User: The target is guanyl-specific ribonuclease C2 from Aspergillus clavatus.

Target sequence: DCDYTCGSHCYSASAVSDAQSAGYQLYSAGQSVGRSRYPHQYRNYEGFNFPVSGNYYEWPILSSGSTYNGGSPGADRVVFNDNDELAGLITHTGASGNGFVACSGW

Starting nanobody, numbered sequentially rather than by an antibody scheme: QWQLVESGGGLVQAGGSLRLSCTASGFIFSSLFLGWYRQTAGNEREWVAWISSSGRTNYADSVKGRFTISRDNAKNTVYLQMNSLKPEDTAVYYCAAVRRDPEDDREEIYWGQGTPVTVSS

Predicted starting complex, target first:
Amino acid sequence: DCDYTCGSHCYSASAVSDAQSAGYQLYSAGQSVGRSRYPHQYRNYEGFNFPVSGNYYEWPILSSGSTYNGGSPGADRVVFNDNDELAGLITHTGASGNGFVACSGW
Amino acid sequence: QWQLVESGGGLVQAGGSLRLSCTASGFIFSSLFLGWYRQTAGNEREWVAWISSSGRTNYADSVKGRFTISRDNAKNTVYLQMNSLKPEDTAVYYCAAVRRDPEDDREEIYWGQGTPVTVSS
């Protein structure tokens, strides 16, 4: 059983927690990695009903299990708020255009 | 060489209806997030409605139940159907388009020139 599923990618709660922690650490330090400068604000133009409020930030979560460090971000994102609360997981997989759809499990 | 061209604004009595249109060119329209904002003199632009690339909609509380946003990807056009108009709805209405970079999710907002709407009492 997967705690979260994005397309065909299975993530455990601990994998999500590890990714969130890595992203939030950079966010709290005012830092980012990669050409794309993750983490960066996610404005929720898709209108997801996240269970937590605040400003949201997106951070890549990799199906390999490695912590994102500036290469290709893949399709999947952990979304967290200004208080290091998990908002959800979203993915480009299965979305039209450059949009996101919600991963399952949150 | 992109354009966003709004139309459909004008003068209308309270309780009336207007339909705003915004035609986009120079974009891959089906991938845009589209919305409407409005602005009165001396104030910041106020968000009114959004429609995502997948067609999901959201509305400001002040317009819920009265306004409907829609899109026609074949015509590269986003609409705002405004019903039960009130004098408080008087504003310049702006079309907004957001392009998201397919590789890194960075977002850039593009604005139309605005179409004035006046709702008389």

Reply: Every structure and binding outcome here is a computed prediction, not a measurement.

User: What does Ser31Leu do in the binder's CDR1?

Reply: Predicted affinity stays about the same, so the parent sequence keeps serine. Either side chain only grazes target Gly97 and Asn98, and the larger, hydrophobic leucine seems to find nothing to bury itself against. Polar contacts shift elsewhere with no net benefit.

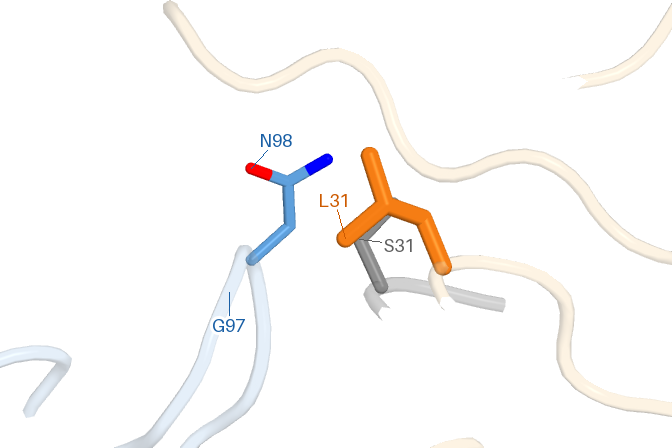
Ser31Leu beside target Gly97 and Asn98, with the old side chain in gray, the new one in orange and target residues in blue. Dashes in these pictures mark polar contacts in a single prediction; some don't hold up in repeat predictions, and the text doesn't count them.

User: And Ser54Thr, in CDR2?

Reply: It gives a slight predicted loss and is dropped. Binder Ser54 has no consistent contact with the target, and the threonine variant cannot be placed reliably in a complex, so the contacts do not explain the cost of the extra methyl group.

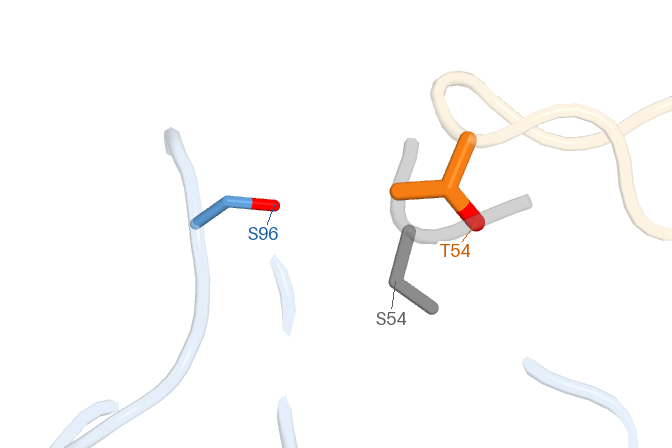
Ser54Thr, shown with target Ser96.

User: What happens with Trp50Ile, also in CDR2?

Reply: The modelled interaction gets weaker, and tryptophan stays. Binder Trp50 rests against target Tyr45, whereas the isoleucine variant has no dependable binding geometry. A broad indole ring probably covers the tyrosine in a way that a short, branched side chain cannot.

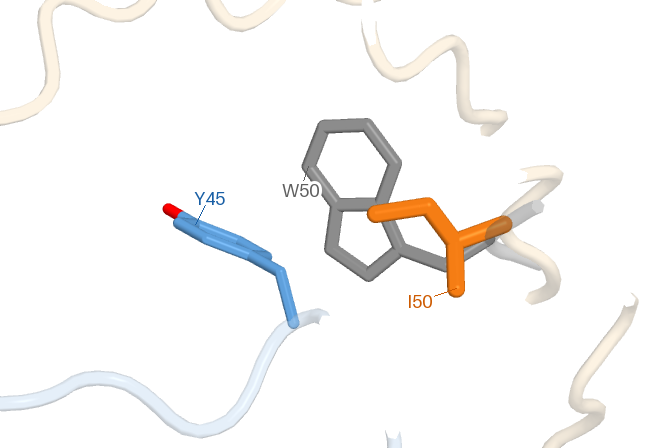
Trp50Ile next to target Tyr45.

User: How does Phe33Ile fare in CDR1?

Reply: Predicted affinity decreases, so the parent sequence is unchanged. Binder Phe33 lies against target Tyr45 and Glu46. With isoleucine, the complex is too uncertain to read. Both residues are hydrophobic, which suggests that the ring's size and flat shape matter here.

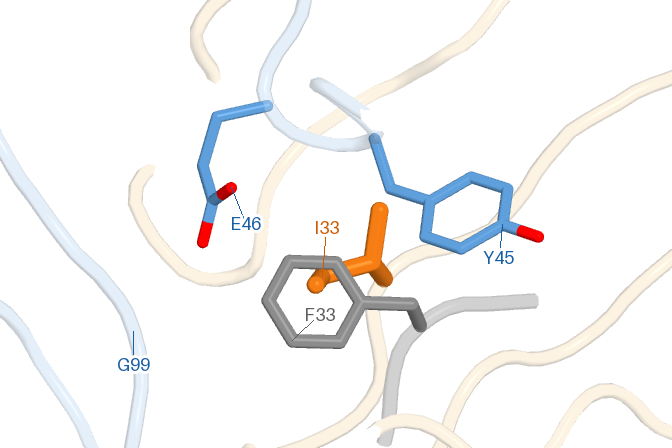
Phe33Ile with target Tyr45, Glu46 and Gly99.

User: What about Pro102Leu, in CDR3?

Reply: It probably underperforms in silico and is not kept. Proline and leucine both sit against target Asn98, so the mutation adds no new partner. A polar asparagine may have little to offer a larger hydrophobic group.

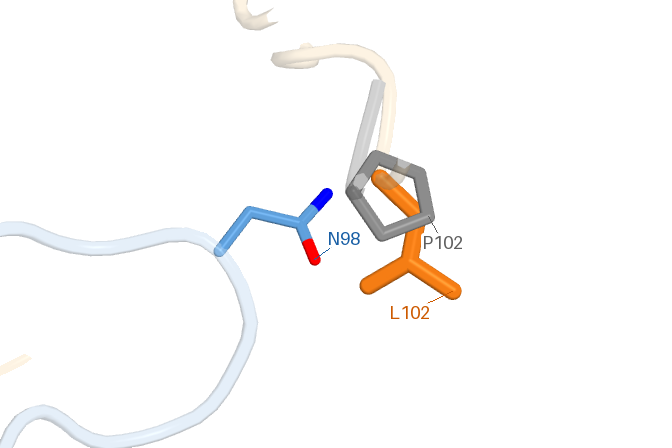
Pro102Leu beside target Asn98.

User: The next step is Asn58Arg, in CDR2. What does it do?

Reply: It brings a slight predicted gain, and Arg58 enters the parent sequence. The asparagine makes no lasting target contact, while the arginine lies against target Gly47. No salt bridge appears, so the benefit plausibly comes from its longer reach.

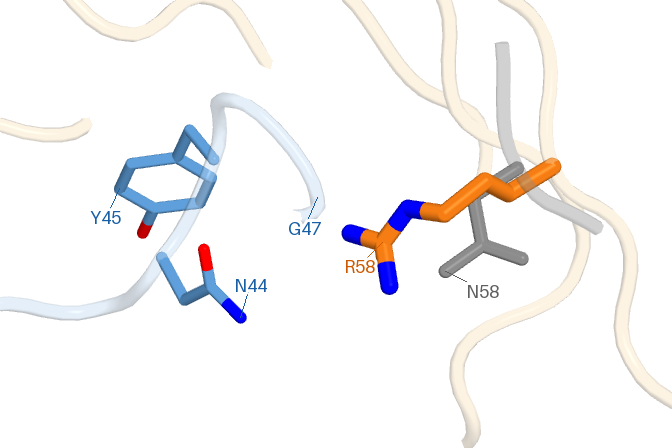
Asn58Arg with target Asn44, Tyr45 and Gly47.

User: What follows from Val98Leu in the binder's CDR3?

Reply: This variant is expected to be a weaker binder, so valine is retained. Like Phe33 and Trp50, binder Val98 presses on target Tyr45. The leucine variant yields no trustworthy arrangement of the complex. One inference is that the space around the tyrosine is too snug for a longer, differently branched side chain.

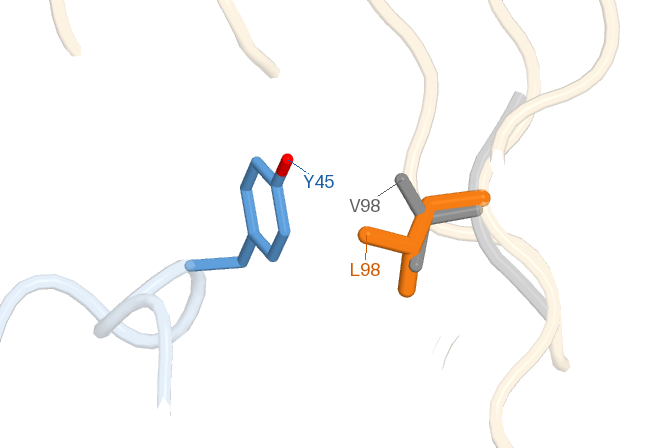
Val98Leu next to target Tyr45.

User: Back at binder position 102, how does Pro102Gly compare?

Reply: Predicted affinity increases slightly, and Gly102 is carried forward. Proline leans on target Asn98, whereas glycine hardly meets it, so that packing appears dispensable. Removing the proline ring frees the backbone, which may let CDR3 settle more comfortably.

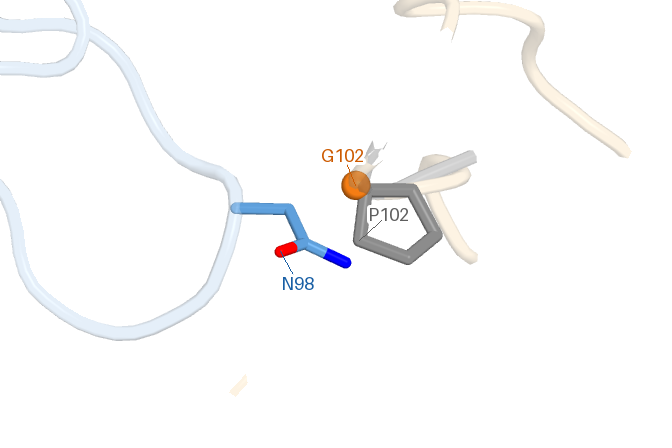
Pro102Gly beside target Asn98.

User: And its CDR3 neighbor, with Asp101Ser?

Reply: The modelled interaction is essentially unchanged, and the mutation is not adopted. Both residues only skim target Asn98. Binder Trp50 and Arg106 gain hydrogen bonds to the backbone of target Tyr45 and Arg35, respectively, while binder Asp104 loses a backbone hydrogen bond to target Tyr38.

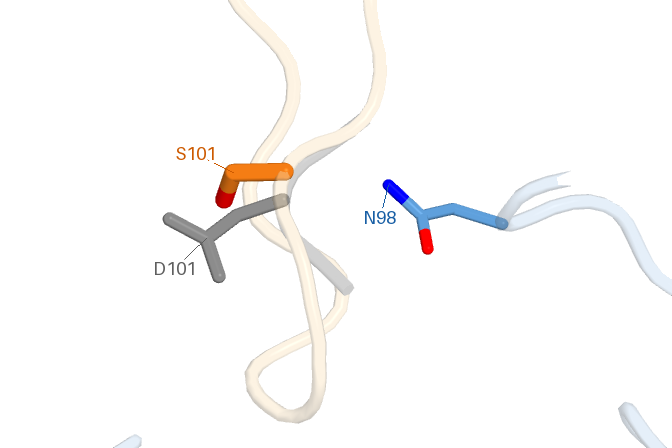
Asp101Ser, shown with target Asn98.

User: What does the charge reversal Arg106Glu do in CDR3?

Reply: Predicted affinity holds about level, so arginine stays. Binder Arg106 hydrogen-bonds to the backbone of target Ser36 but lies near the similarly charged target Arg37. Glutamate removes that pairing of like charges, yet it only brushes Ser36, and the effects may cancel. Among other shifts, binder Asp104 gains a salt bridge with target Arg35.

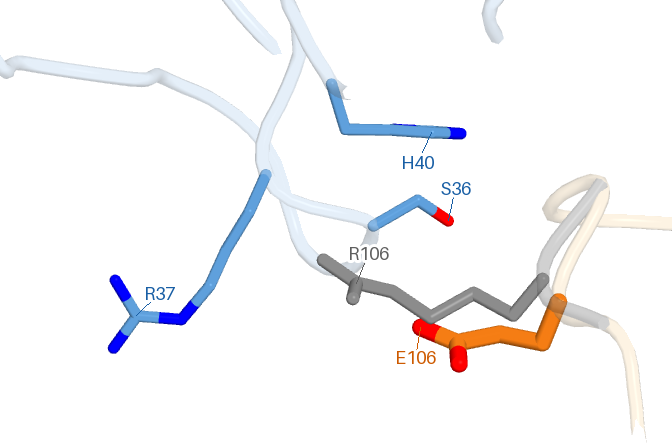
Arg106Glu with target Ser36, Arg37 and His40.

User: How does Ser53Asn turn out in CDR2?

Reply: The modelled interaction gets stronger, and Asn53 joins the parent sequence. Serine has no persistent target contact, while the longer asparagine lightly touches target Glu46, Ser96 and Gly99. Binder Trp50 also gains a hydrogen bond to the backbone of target Tyr45. CDR2 may fit more closely as a whole, since that same bond appears with Asp101Ser without a net gain.

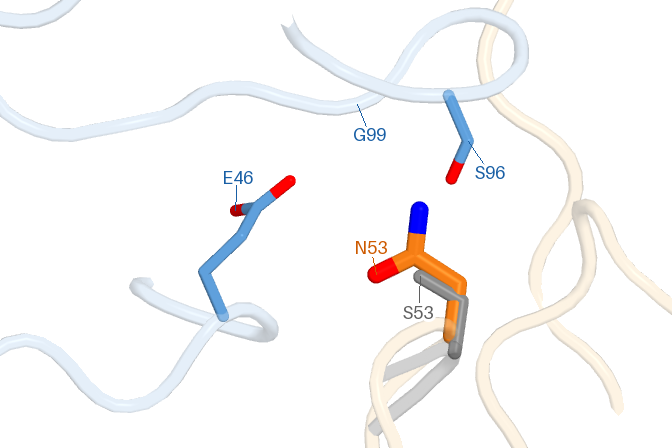
Ser53Asn with target Glu46, Ser96 and Gly99.

User: What about Asp101Asn in CDR3?

Reply: It outperforms the parent sequence in silico and is kept. The mutation swaps a negative carboxylate for a neutral amide of similar size, but both make only glancing contact with target Asn98, leaving the gain unexplained. Charge removal alone is a doubtful reason, because serine also removes the charge and brings no gain in the earlier step.

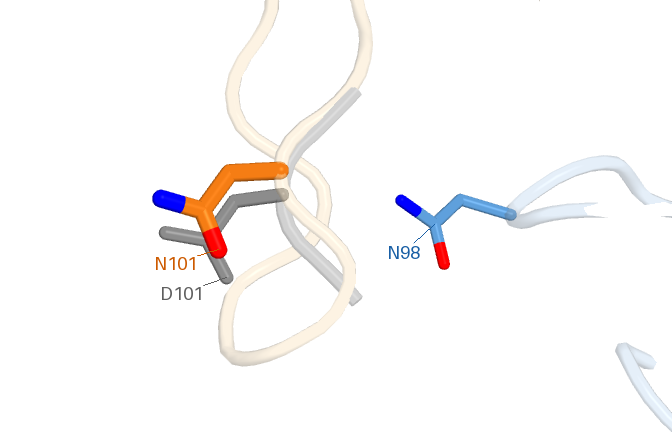
Asp101Asn beside target Asn98.

User: What is the result of Gly102Asn?

Reply: Predicted affinity decreases, so glycine remains. Asparagine makes fuller contact with target Asn98, but binder Arg56 loses its hydrogen bond to the backbone of target Gly47. Taken with proline and leucine, this suggests that small size or backbone freedom matters more here than contact with Asn98.

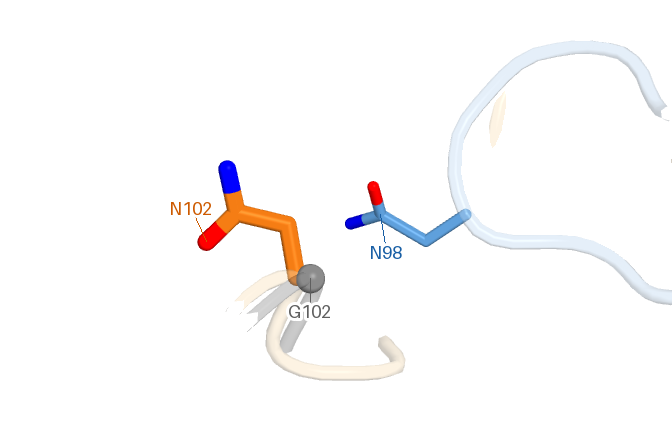
Gly102Asn next to target Asn98.

User: And Arg106Gly?

Reply: This is probably a predicted loss, and it is set aside. Glycine removes the positive charge near target Arg37 but makes no regular contact of its own. Binder Glu107 gains a salt bridge with target Arg43, while the bond from binder Arg56 to target Gly47 disappears. A glycine at this point may leave CDR3 too loose.

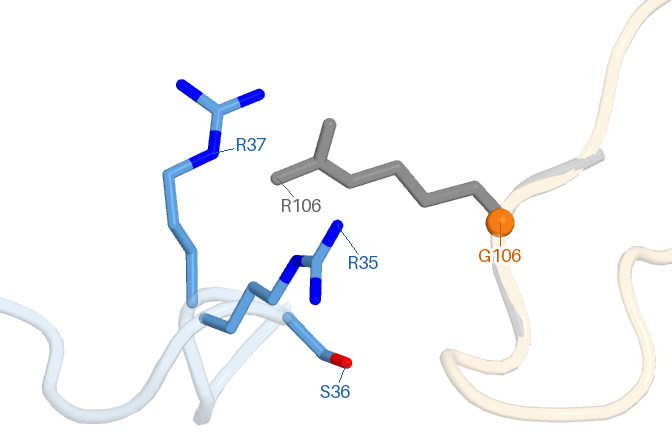
Arg106Gly with target Arg35, Ser36 and Arg37.

User: How does Asn101Ser compare with the parent sequence?

Reply: They perform about equally in silico, so Asn101 stays. Contact with target Asn98 remains marginal. Binder Glu103 gains a salt bridge with target Arg35 and a backbone hydrogen bond to target Tyr38, while binder Arg56 loses its bond to the backbone of target Glu46. Serine thus ties with aspartate in one background and asparagine in another, which cautions against calling the amide essential.

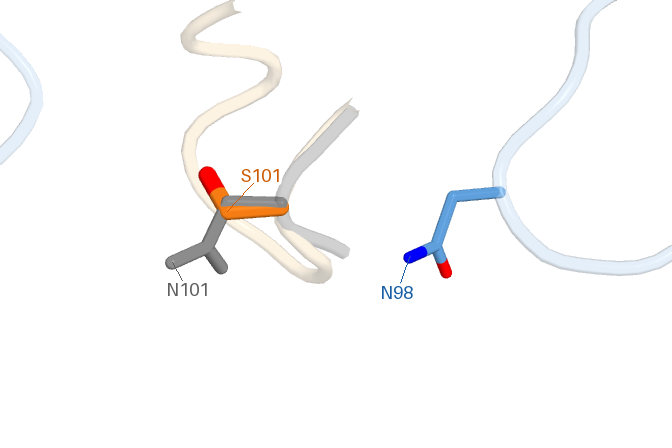
Asn101Ser, shown with target Asn98.

User: What does Glu107Gln do in CDR3?

Reply: Predicted affinity decreases sharply, and glutamate is retained. Both side chains lie against target Tyr45, but contacts change elsewhere. Binder Asp105 stops packing against target Phe100, and binder Arg56 trades its hydrogen bond to the backbone of target Glu46 for one to target Asn49. As the two residues are close in shape, the negative charge probably matters. Target Arg43 forms a salt bridge with Glu107 in some variants, though not in the parent sequence, so it is only a possible reason.

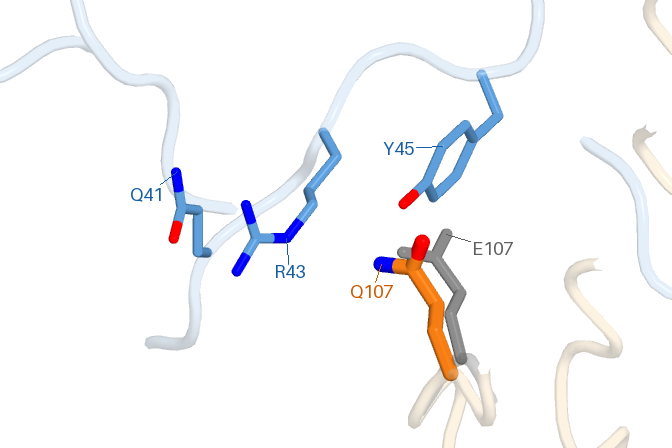
Glu107Gln with target Gln41, Arg43 and Tyr45.

User: What happens with Arg106Trp?

Reply: The modelled interaction gets weaker, so arginine stays. Tryptophan removes the like charge near target Arg37, rests on target Ser36 and His40, and hydrogen-bonds to the Ser36 backbone. Binder Arg58 also gains bonds to the backbone of target Gly47 and Phe48, but binder Trp50 loses its bond to target Tyr45. Fitting the bulky ring may disturb a more valuable part of the interface.

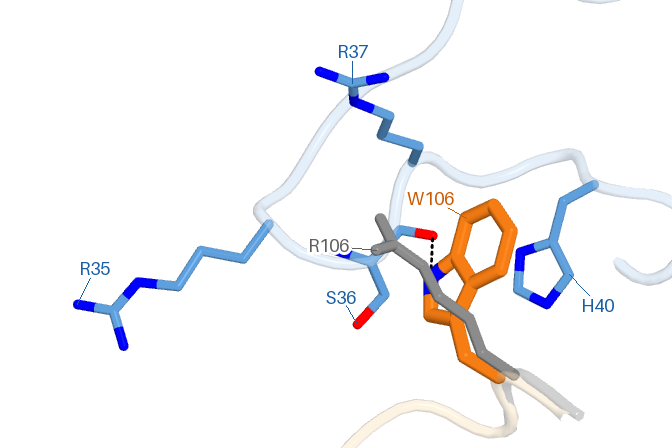
Arg106Trp with target Arg35, Ser36, Arg37 and His40.

User: And Ser54Ala, in CDR2?

Reply: There is no appreciable predicted change, and serine is kept. Neither residue engages the target consistently, so the hydroxyl seems to contribute little. Binder Asn53 gains a hydrogen bond to the backbone of target Ser96, while binder Arg56 loses one to target Gly47.

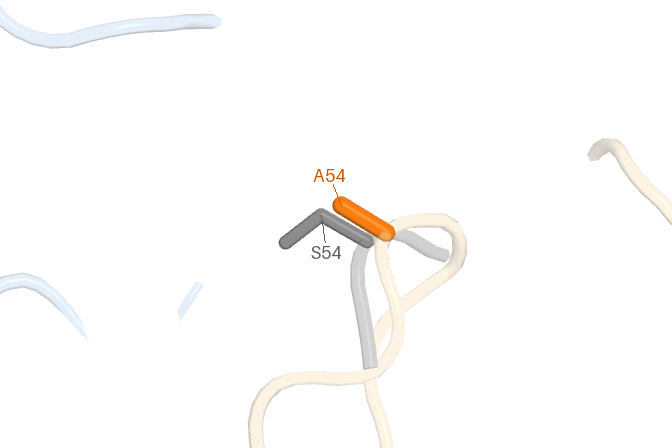
Ser54Ala, with no target residue near enough to be drawn.

User: Which design comes out best overall?

Reply: It is Ser53Asn/Asn58Arg/Asp101Asn/Pro102Gly, which is expected to be a much stronger binder than the starting nanobody. Its interface is predicted with moderate confidence.

Final sequence: QWQLVESGGGLVQAGGSLRLSCTASGFIFSSLFLGWYRQTAGNEREWVAWISNSGRTRYADSVKGRFTISRDNAKNTVYLQMNSLKPEDTAVYYCAAVRRNGEDDREEIYWGQGTPVTVSS

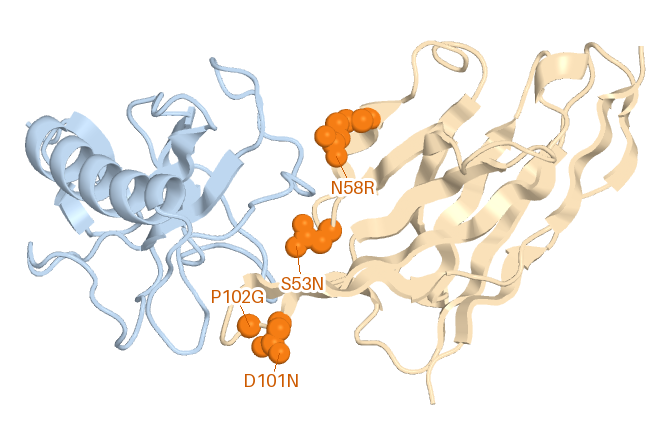
The whole final complex, with the target in pale blue, the binder in pale orange and side chains that differ from the start as orange spheres.

User: What does this target want from a binder?

Reply: The predictions favor a close fit around target Tyr45, supplied by the binder's aromatic Phe33 and Trp50, compact Val98 and negatively charged Glu107. Each replacement tried at these positions lowers predicted affinity, Glu107Gln most of all.

Binder Arg100 forms a salt bridge with target Glu46 and hydrogen bonds with target Asn98. Binder Asp105 pairs with target Arg77 and hydrogen-bonds to target Tyr38 and His92, while binder Arg56 bonds to the backbone of target Glu46 and Gly47. These binder residues are never mutated, so their importance is inferred from contacts alone.

Around this core, the predictions favor asparagine at binder position 53 and a long arginine at 58, both reaching target loops that the original residues miss. They also favor glycine at 102 and asparagine at 101, where serine does about as well. Position 106 appears to suit a long, charged side chain of either sign, while the mutations tried at 31 and 54 offer nothing.

The predictions argue against trading the aromatic rings for isoleucine, lengthening Val98, neutralizing Glu107, adding bulk at 102, or placing tryptophan and probably glycine at 106. Extra contacts at a mutated position are worth weighing against what is lost elsewhere, since they can accompany a weaker modelled interaction.